Scientist: The target is a nuclear transport factor 2 family protein from Hymenobacteraceae. What is the site like?

Colleague: It spans helices, strands and loops, mixing hydrophobic side chains with charged ones. All structures and outcomes here are computed predictions, with no measured affinities behind them.

Scientist: Here is the target sequence: MRHFLLFLTLAVLSFTASAQTKKAAPASQDAKAVEAAVVKFFDGMRQSDSTLSKSVLAPGARLQSVAMGKDGVVQLRETPMQKFIEMVGQKHEKMLDEGIWNVQVHLDGDFATLWCDYALYVGDTFSHCGVDAFQLYRSQDGWKIFSITDTRRKEGCDMKAAQASKAKK

The starting nanobody, numbered sequentially rather than by an antibody scheme, is: EVQLVESGGGLVQAGGSLRLSCAASGSIFTPYLMRWYRQAPGKQRELVASILLGDSTKYVDSVKGRFTISRDNAENTLYLQMNSLKPEDTAVYYCWDKQGPFDFDTYWGQGTQVTVSS

Here is the predicted structure of the unmutated complex.
């Protein structure tokens, strides 16, 4: 009786939390839906369609960058998301094509993160690469992005993957 | 830190030519948009020419056919070839850039004087 009670108590606390997380992994459907929300955000950029990009944003969503600032000091910078979305909706002479690869999605119920490598092309011309990190929540209207943080660099980019990530014509 | 330094200004007779250069340093990546502006005495600073990443260009009407904007991304340098210069082109010429398409920060050079004598 004593050995069985100790086994049950420890197994229930640890295993139940892990098992519920893994059982909530219709996770392949949720991970696909999370990625689809992020892809839709970038499709809006490609199409100069601010309504499309905004459709997957939570109210008050934040856009930030971690980058080397002046004097070689790493800085956290914020772009007002409303101004970013206004710029998406402007007519652009060349398509703004942000392609992604090495996509990793992690889920905890109604919360998700998406991490990826990216490259930005202005038409066919390479601009820069980095990492995109997204935070999303499951709303009544589907997965919504509430935080985007990127890094930016010109060197150390995977140029094969970047070229392969460009939108198909 | 992005720093822009113009050179190539000077005194030239009407009908002559000058080539302005703008050396950029501290850029993390190739600038998205670069421009030349000018400011004549007592006037507001005005756009002269712009060049987008991928080399699409625009000009103010008064310089079309006479001025050519170009960039060398390997040298991080912006150019303005000015031909058929007129006295009304007399101004301080400024280099300007915007690093990324969604960045709000822009950078200015200190300017270079161009004087066209009649």
């Amino acid at each position: 009786m004593r050995h069985f009670l100790l086994f049950l108590t420890l197994a229930v606390l640890s295993f139940t939390a892990s098992a519920q997380t893994k059982k909530a992994a219709p996770a392949s459907q949720d991970a696909k839906a999370v990625e689809a929300a992020v892809v839709k955000f970038f499709d809006g950029m490609r199409q100069s369609d601010s309504t499309l990009s905004k459709s997957v944003l939570a109210p008050g969503a934040r856009l930030q960058s971690v980058a080397m600032g002046k004097d070689g000091v790493v800085q956290l910078r914020e772009t007002p998301m409303q101004k970013f979305i206004e710029m998406v909706g402007q007519k652009h002479e060349k398509m703004l094509d942000e392609g992604i690869w090495n996509v990793q999605v992690h889920l905890d119920g109604d919360f998700a993160t998406l991490w990826c490598d990216y490259a930005l092309y202005v038409g066919d011309t390479f601009s820069h690469c980095g990492v995109d990190a997204f935070q999303l929540y499951r709303s009544q209207d589907g997965w919504k992005i509430f935080s985007i943080t990127d890094t930016r660099r010109k060197e150390g980019c995977d140029m094969k993957a970047a070229q392969a990530s460009k939108a198909k014509k | 830190e992005v720093q822009l330094v113009e050179s190539g200004g000077g005194l030239v007779q009407a009908g002559g030519s000058l080539r302005l250069s703008c050396a950029a340093s501290g850029s993390i990546f190739t600038p998205y948009l670069m421009r030349w502006y000018r400011q004549a005495p007592g006037k507001q600073r005005e756009l002269v020419a712009s060049i987008l990443l991928g080399d699409s260009t625009k000009y103010v009407d008064s310089v079309k056919g006479r001025f050519t904007i170009s960039r060398d991304n390997a040298e991080n340098t912006l150019y303005l070839q000015m031909n058929s210069l007129k006295p009304e082109d007399t101004a301080v010429y400024y280099c300007w850039d915007k690093q990324g398409p969604f960045d709000f920060d822009t950078y200015w050079g200190q300017g270079t004087q161009v004087t066209v004598s009649s």

What happens with the nanobody mutations Phe102Val and Tyr107Leu, both in CDR3?

Colleague: They are expected to reduce affinity greatly. Phe102 nestles among the target's Met45, Phe84, Met87, Val88 and Leu96, while Tyr107 only grazes its Lys70. The variant cannot be placed reliably. Valine is probably too small for that hydrophobic pocket, although the two mutations are not separated.

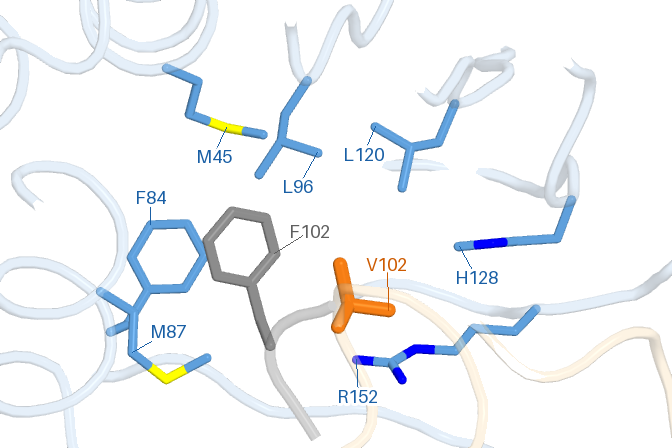
Phe102Val is overlaid on the earlier pose near target Met45, Phe84, Met87 and Leu96, with the old side chain gray, the new one orange and target residues blue. In every panel, a dashed line is a polar contact in that particular model; the discussion ignores those that don't recur across predictions.

Scientist: What about Leu53Tyr in CDR2?

Colleague: That is expected to reduce affinity, so the starting design stays. Leu53 rests against the target's Val122 and Thr125, and with tyrosine the pose becomes uncertain. The ring may be too bulky there.

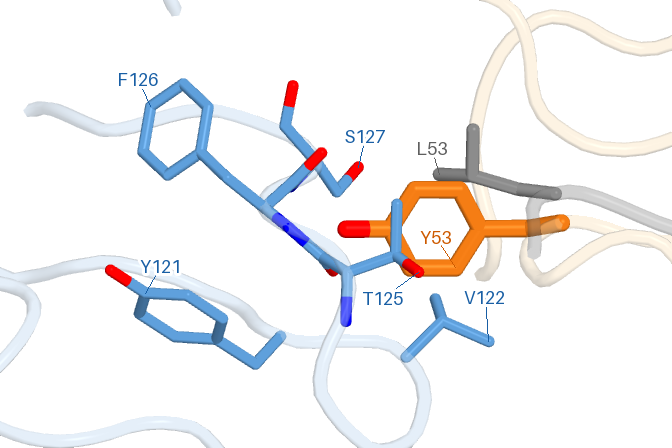
Leu53Tyr is overlaid on the earlier pose beside target Val122, Thr125 and Ser127.

Scientist: And Gly100Ala in CDR3?

Colleague: Predicted affinity is about unchanged, and glycine is kept. Neither residue holds a steady contact with the target. The pose shifts, bringing binder Leu52 against target Lys94 and binder Lys58 into a salt bridge with target Glu93, without a net benefit.

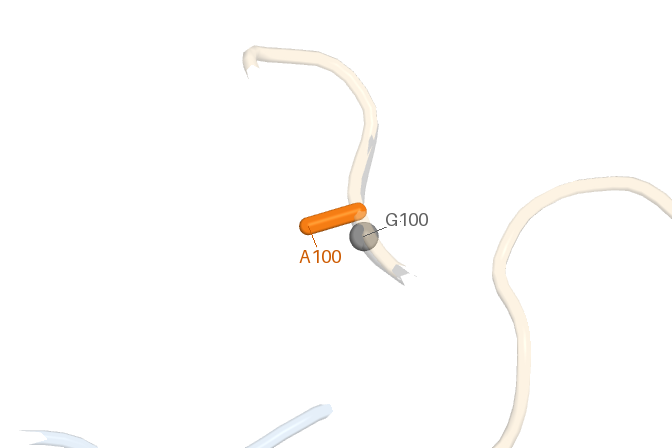
Gly100Ala is shown with no target residue near enough to draw.

Scientist: Suppose Ile28Thr in CDR1 comes with Phe104Val in CDR3.

Colleague: This pair is expected to enhance affinity, and the variant becomes the running best. Ile28 brushes the target's Met68, Arg152, Arg153 and Lys154, whereas threonine brushes only Lys154. Phe104 lies against the target's Thr79, Lys83 and Met87, of which valine keeps Lys83. Those lost contacts don't explain a gain, but the pose shifts, so smaller side chains may let the nanobody settle better.

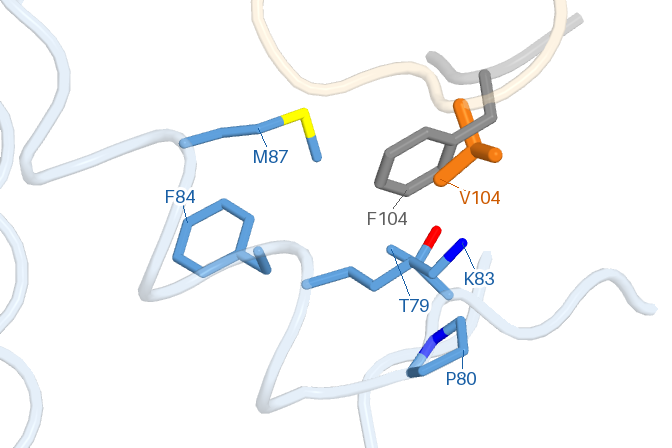
Phe104Val appears beside target Thr79, Lys83 and Met87.

Scientist: From there, what do Leu52Met in CDR2 and Asp103Gln in CDR3 do?

Colleague: Reduced affinity is expected, and neither is kept. Leu52 contacts the target's Glu93 and Lys94, but methionine retains only Glu93. The salt bridge from Asp103 to target Arg152 becomes a neutral hydrogen bond, which may be part of the cost. Elsewhere, binder Thr30 and Asn76 gain hydrogen bonds to target Ser127 and Lys154 respectively, while binder Phe29 leaves that lysine.

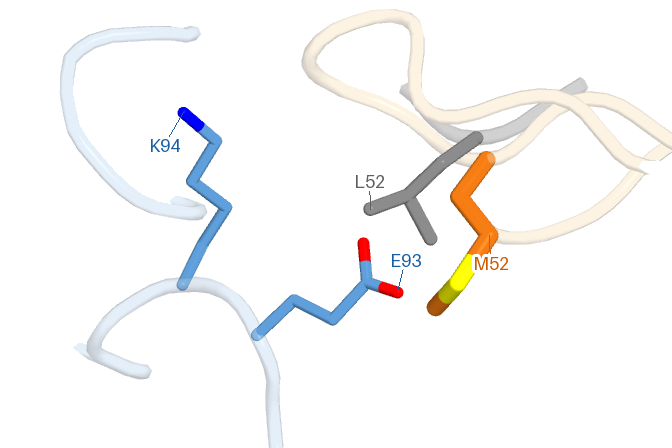
Leu52Met is shown with target Glu93 and Lys94.

Scientist: How do Thr28Tyr and Thr30Trp fare in CDR1?

Colleague: They are expected to reduce affinity sharply. Both threonines only skim the target's Lys154, and no dependable pose emerges with the replacements. Large aromatic rings might crowd this edge or reshape the loop.

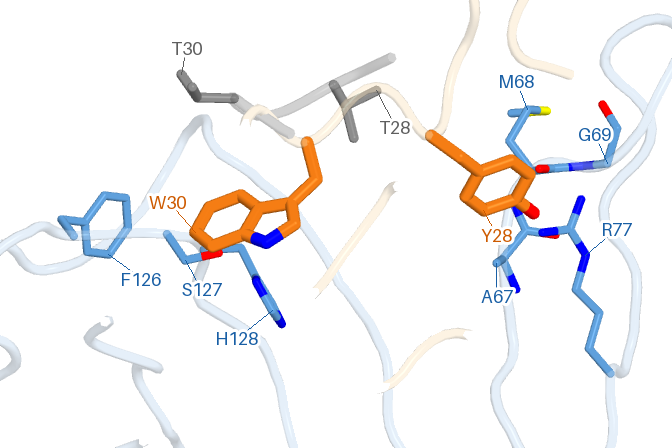
Thr28Tyr and Thr30Trp are overlaid on the earlier pose near target Met68, Arg77, Phe126 and His128.

Scientist: What of Tyr32Met, also in CDR1?

Colleague: A large reduction in affinity is expected. Tyr32 sits against the target's Leu96 and Val122, whereas methionine makes no lasting contact and the nanobody adopts a different pose. The ring seems to provide a brace that a flexible chain cannot.

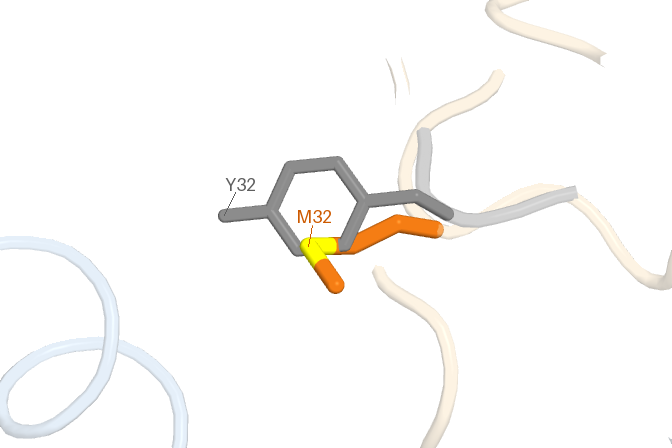
Tyr32Met is shown with the old binder overlaid on the new pose and no target residue within drawing range.

Scientist: And Leu53Ile in CDR2?

Colleague: Affinity is expected to stay about level, so leucine remains. Both isomers touch the target's Val122, Thr125 and Ser127, suggesting that either shape fits. Binder Thr28 gains a backbone hydrogen bond with target Lys154, and binder Thr30 bonds to the backbone of target Phe126 and Ser127, while binder Phe29 loses its contact with that lysine.

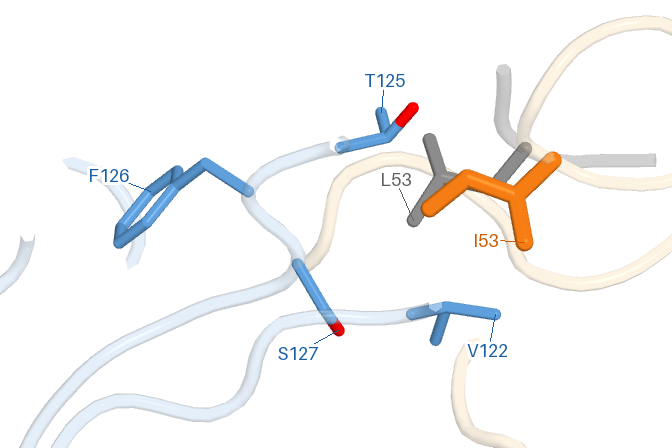
Leu53Ile appears with target Val122, Thr125 and Ser127.

Scientist: What follows from Gly54Asn in CDR2 with Pro101Val in CDR3?

Colleague: Together they are expected to reduce affinity greatly. Gly54 lies just within reach of the target's Thr125, and Pro101 presses on its Leu96 and Leu120. The variant has no trustworthy pose. Losing proline's rigidity or glycine's compactness could each be responsible.

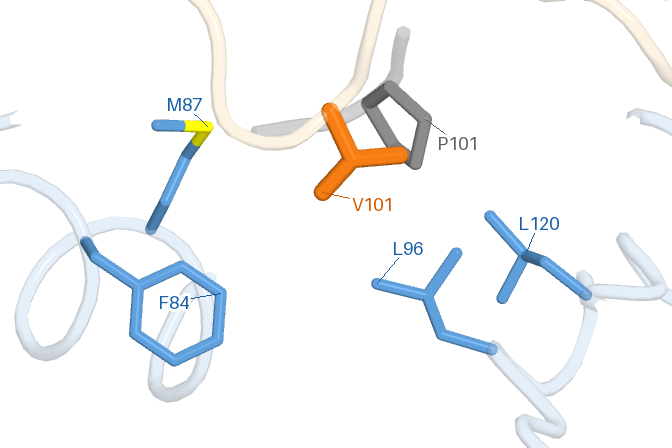
Pro101Val is shown near target Phe84, Met87, Leu96 and Leu120.

Scientist: How about Phe29Leu in CDR1?

Colleague: It is expected to enhance affinity and joins the running best. Phenylalanine leans on the target's Lys154 in the preceding design, while leucine lies against its His128 and Arg152. The smaller, branched side chain probably fits that strand surface more comfortably.

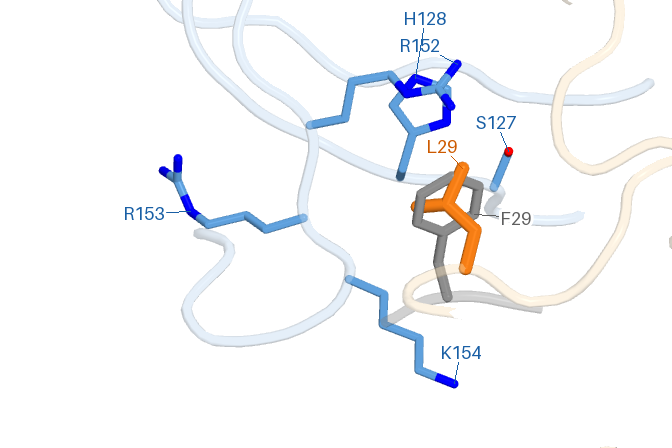
Phe29Leu appears beside target His128, Arg152 and Lys154.

Scientist: Then Ser56Asn in CDR2 with Val104Gln in CDR3?

Colleague: Expected affinity is much reduced. Asparagine keeps serine's hydrogen bond to the target's Glu93 and adds packing there, and glutamine touches the target's Lys83 as valine does. The contacts don't account for the drop.

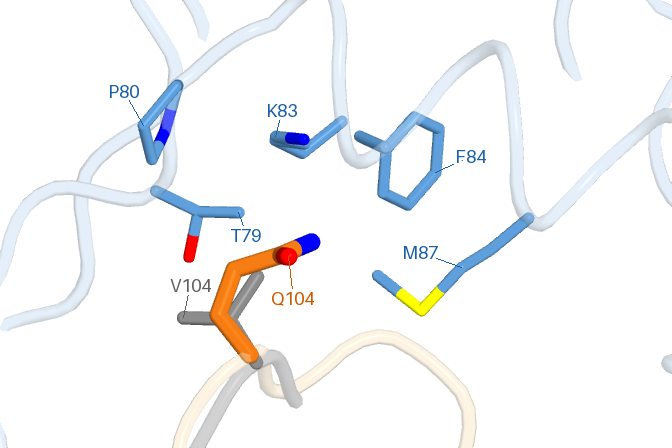
Val104Gln is shown with target Thr79, Lys83 and Met87.

Scientist: What if Leu29Phe in CDR1 accompanies Asp105Gly in CDR3?

Colleague: That variant is expected to reduce affinity. Phenylalanine now meets the same target residues as leucine, His128 and Arg152, and neither residue at binder position 105 has a steady partner. The result agrees with a preference for leucine at 29, though glycine could also loosen CDR3.

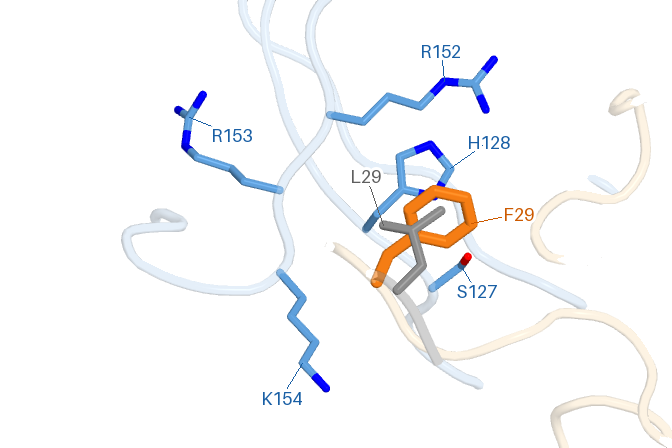
Leu29Phe appears near target His128, Arg152 and Lys154.

Scientist: And Gly54Thr in CDR2 with Phe102Val in CDR3?

Colleague: These are expected to reduce affinity severely. Gly54 hardly reaches the target's Thr125, but Phe102 fills the target pocket around Met45, Phe84 and Met87, and the variant cannot be positioned with confidence. Both variants carrying Val102 fare badly, which points toward the missing ring, although neither isolates it.

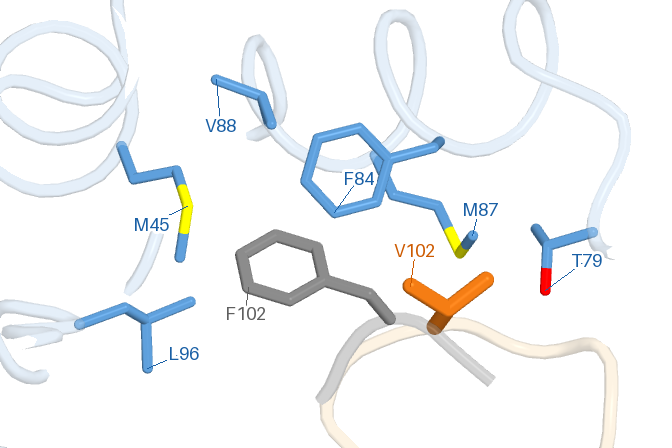
Phe102Val is overlaid on the earlier pose among target Met45, Phe84, Met87, Val88 and Leu96.

Scientist: What do Ser56Arg in CDR2 and Val104His in CDR3 give?

Colleague: Greatly reduced affinity is the prediction. Arginine replaces the hydrogen bond to target Glu93 with a salt bridge, and histidine reaches the target's Thr79 and Pro80 as well as Lys83. However, binder Leu52 loses its contact with target Glu93. The larger residues may disturb neighbouring packing, but the contacts leave the size of the loss unexplained.

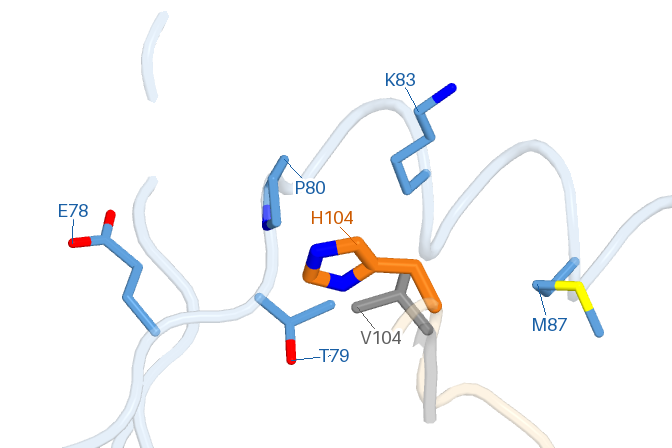
Val104His is shown beside target Thr79, Pro80 and Lys83.

Scientist: How do Thr28Glu in CDR1 and Asp105Glu in CDR3 compare with the running best?

Colleague: They are expected to enhance affinity, and both are carried forward. Thr28 only grazes the target's Met68 and Lys154, whereas glutamate forms salt bridges with its Arg77 and Arg152. Binder position 105 has no steady contact before or after. A long acidic side chain reaching those arginines is the likelier cause, though the mutations come together.

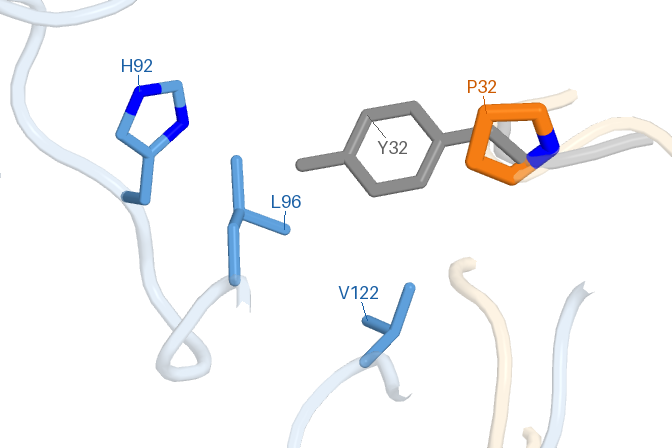
Tyr32Pro is overlaid on the earlier pose near target His92, Leu96 and Val122.

Scientist: That takes one variant out of turn. Just before those glutamates are added comes Tyr32Pro in CDR1. How does it compare with the running best at that stage?

Colleague: It is expected to reduce affinity greatly and is not kept. The tyrosine ring that covers the target's Leu96 and Val122 is gone, and the pose is unreliable. Proline may also distort the loop, but methionine's poor result suggests that the ring itself matters. The glutamate variant therefore retains Tyr32.

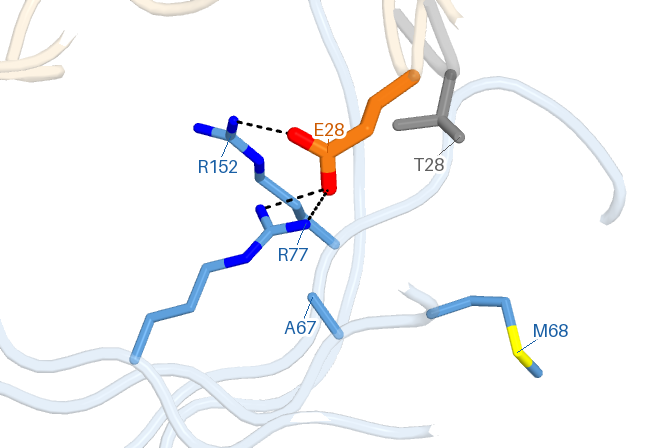
Thr28Glu appears with target Met68, Arg77 and Arg152.

Scientist: On the glutamate variant, what about Glu28Ile in CDR1 with Val104Pro in CDR3?

Colleague: A steep reduction in affinity is expected. Isoleucine gives up the salt bridges to the target's Arg77 and Arg152 for glancing contacts. The nanobody sits differently, with proline against target Arg77 where valine meets target Lys83. Lost charge pairing and a constrained CDR3 backbone could both contribute.

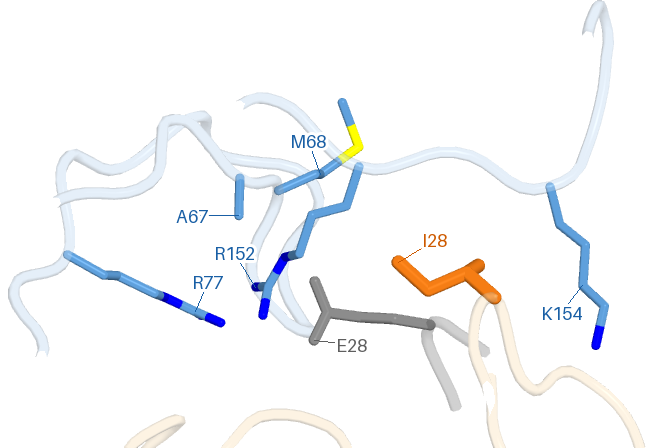
Glu28Ile is shown near target Arg77, Arg152 and Lys154.

Scientist: And Leu53Tyr in CDR2, on this background?

Colleague: Here it is expected to reduce affinity greatly. Leucine fits against the target's Val122, Thr125 and Ser127, and tyrosine again leaves the pose uncertain. Since isoleucine is tolerated, this spot appears to suit a medium aliphatic side chain.

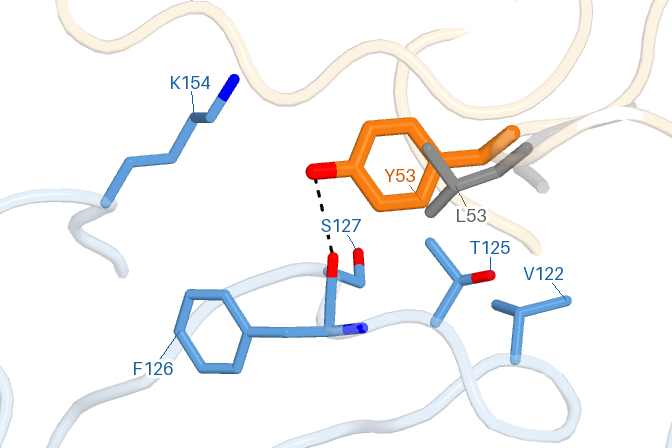
Leu53Tyr appears beside target Val122, Thr125 and Ser127.

Scientist: Which design is best overall?

Colleague: The one carrying Ile28Glu, Phe29Leu, Phe104Val and Asp105Glu. Together these are expected to enhance affinity greatly over the start, and the interface is predicted with confidence. Its sequence is: EVQLVESGGGLVQAGGSLRLSCAASGSELTPYLMRWYRQAPGKQRELVASILLGDSTKYVDSVKGRFTISRDNAENTLYLQMNSLKPEDTAVYYCWDKQGPFDVETYWGQGTQVTVSS

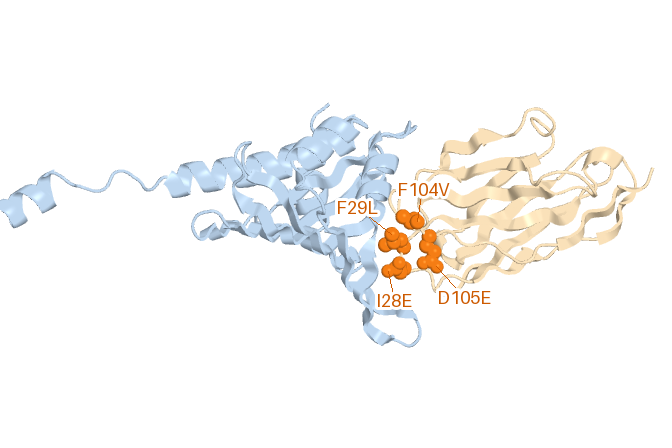
The final complex shows the target in pale blue and the binder in pale orange, with side chains that differ from the start as orange spheres.

Scientist: So what does this target want from a binder?

Colleague: The predictions favor a hydrophobic centre, with binder Phe102 in the pocket formed by target Met45, Phe84, Met87, Val88 and Leu96. Beside it, binder Pro101 and the aromatic Tyr32 cover the target's Leu96, Leu120 and Val122. Leucine suits binder positions 29 and 52, leucine or isoleucine suits 53, and compact valine suits 104.

Around that centre they favor complementary polar groups: acidic residues at binder positions 28 and 103 facing the target's arginines, and binder Ser56 and Lys58 facing its Glu93. They argue against tyrosine at binder position 53 and against removing the ring at 32. Less certainly, because the mutations are paired, they disfavor shrinking 102, removing those acidic charges, or adding bulk at 30, 54, 56 and 104, even where it brings extra contacts.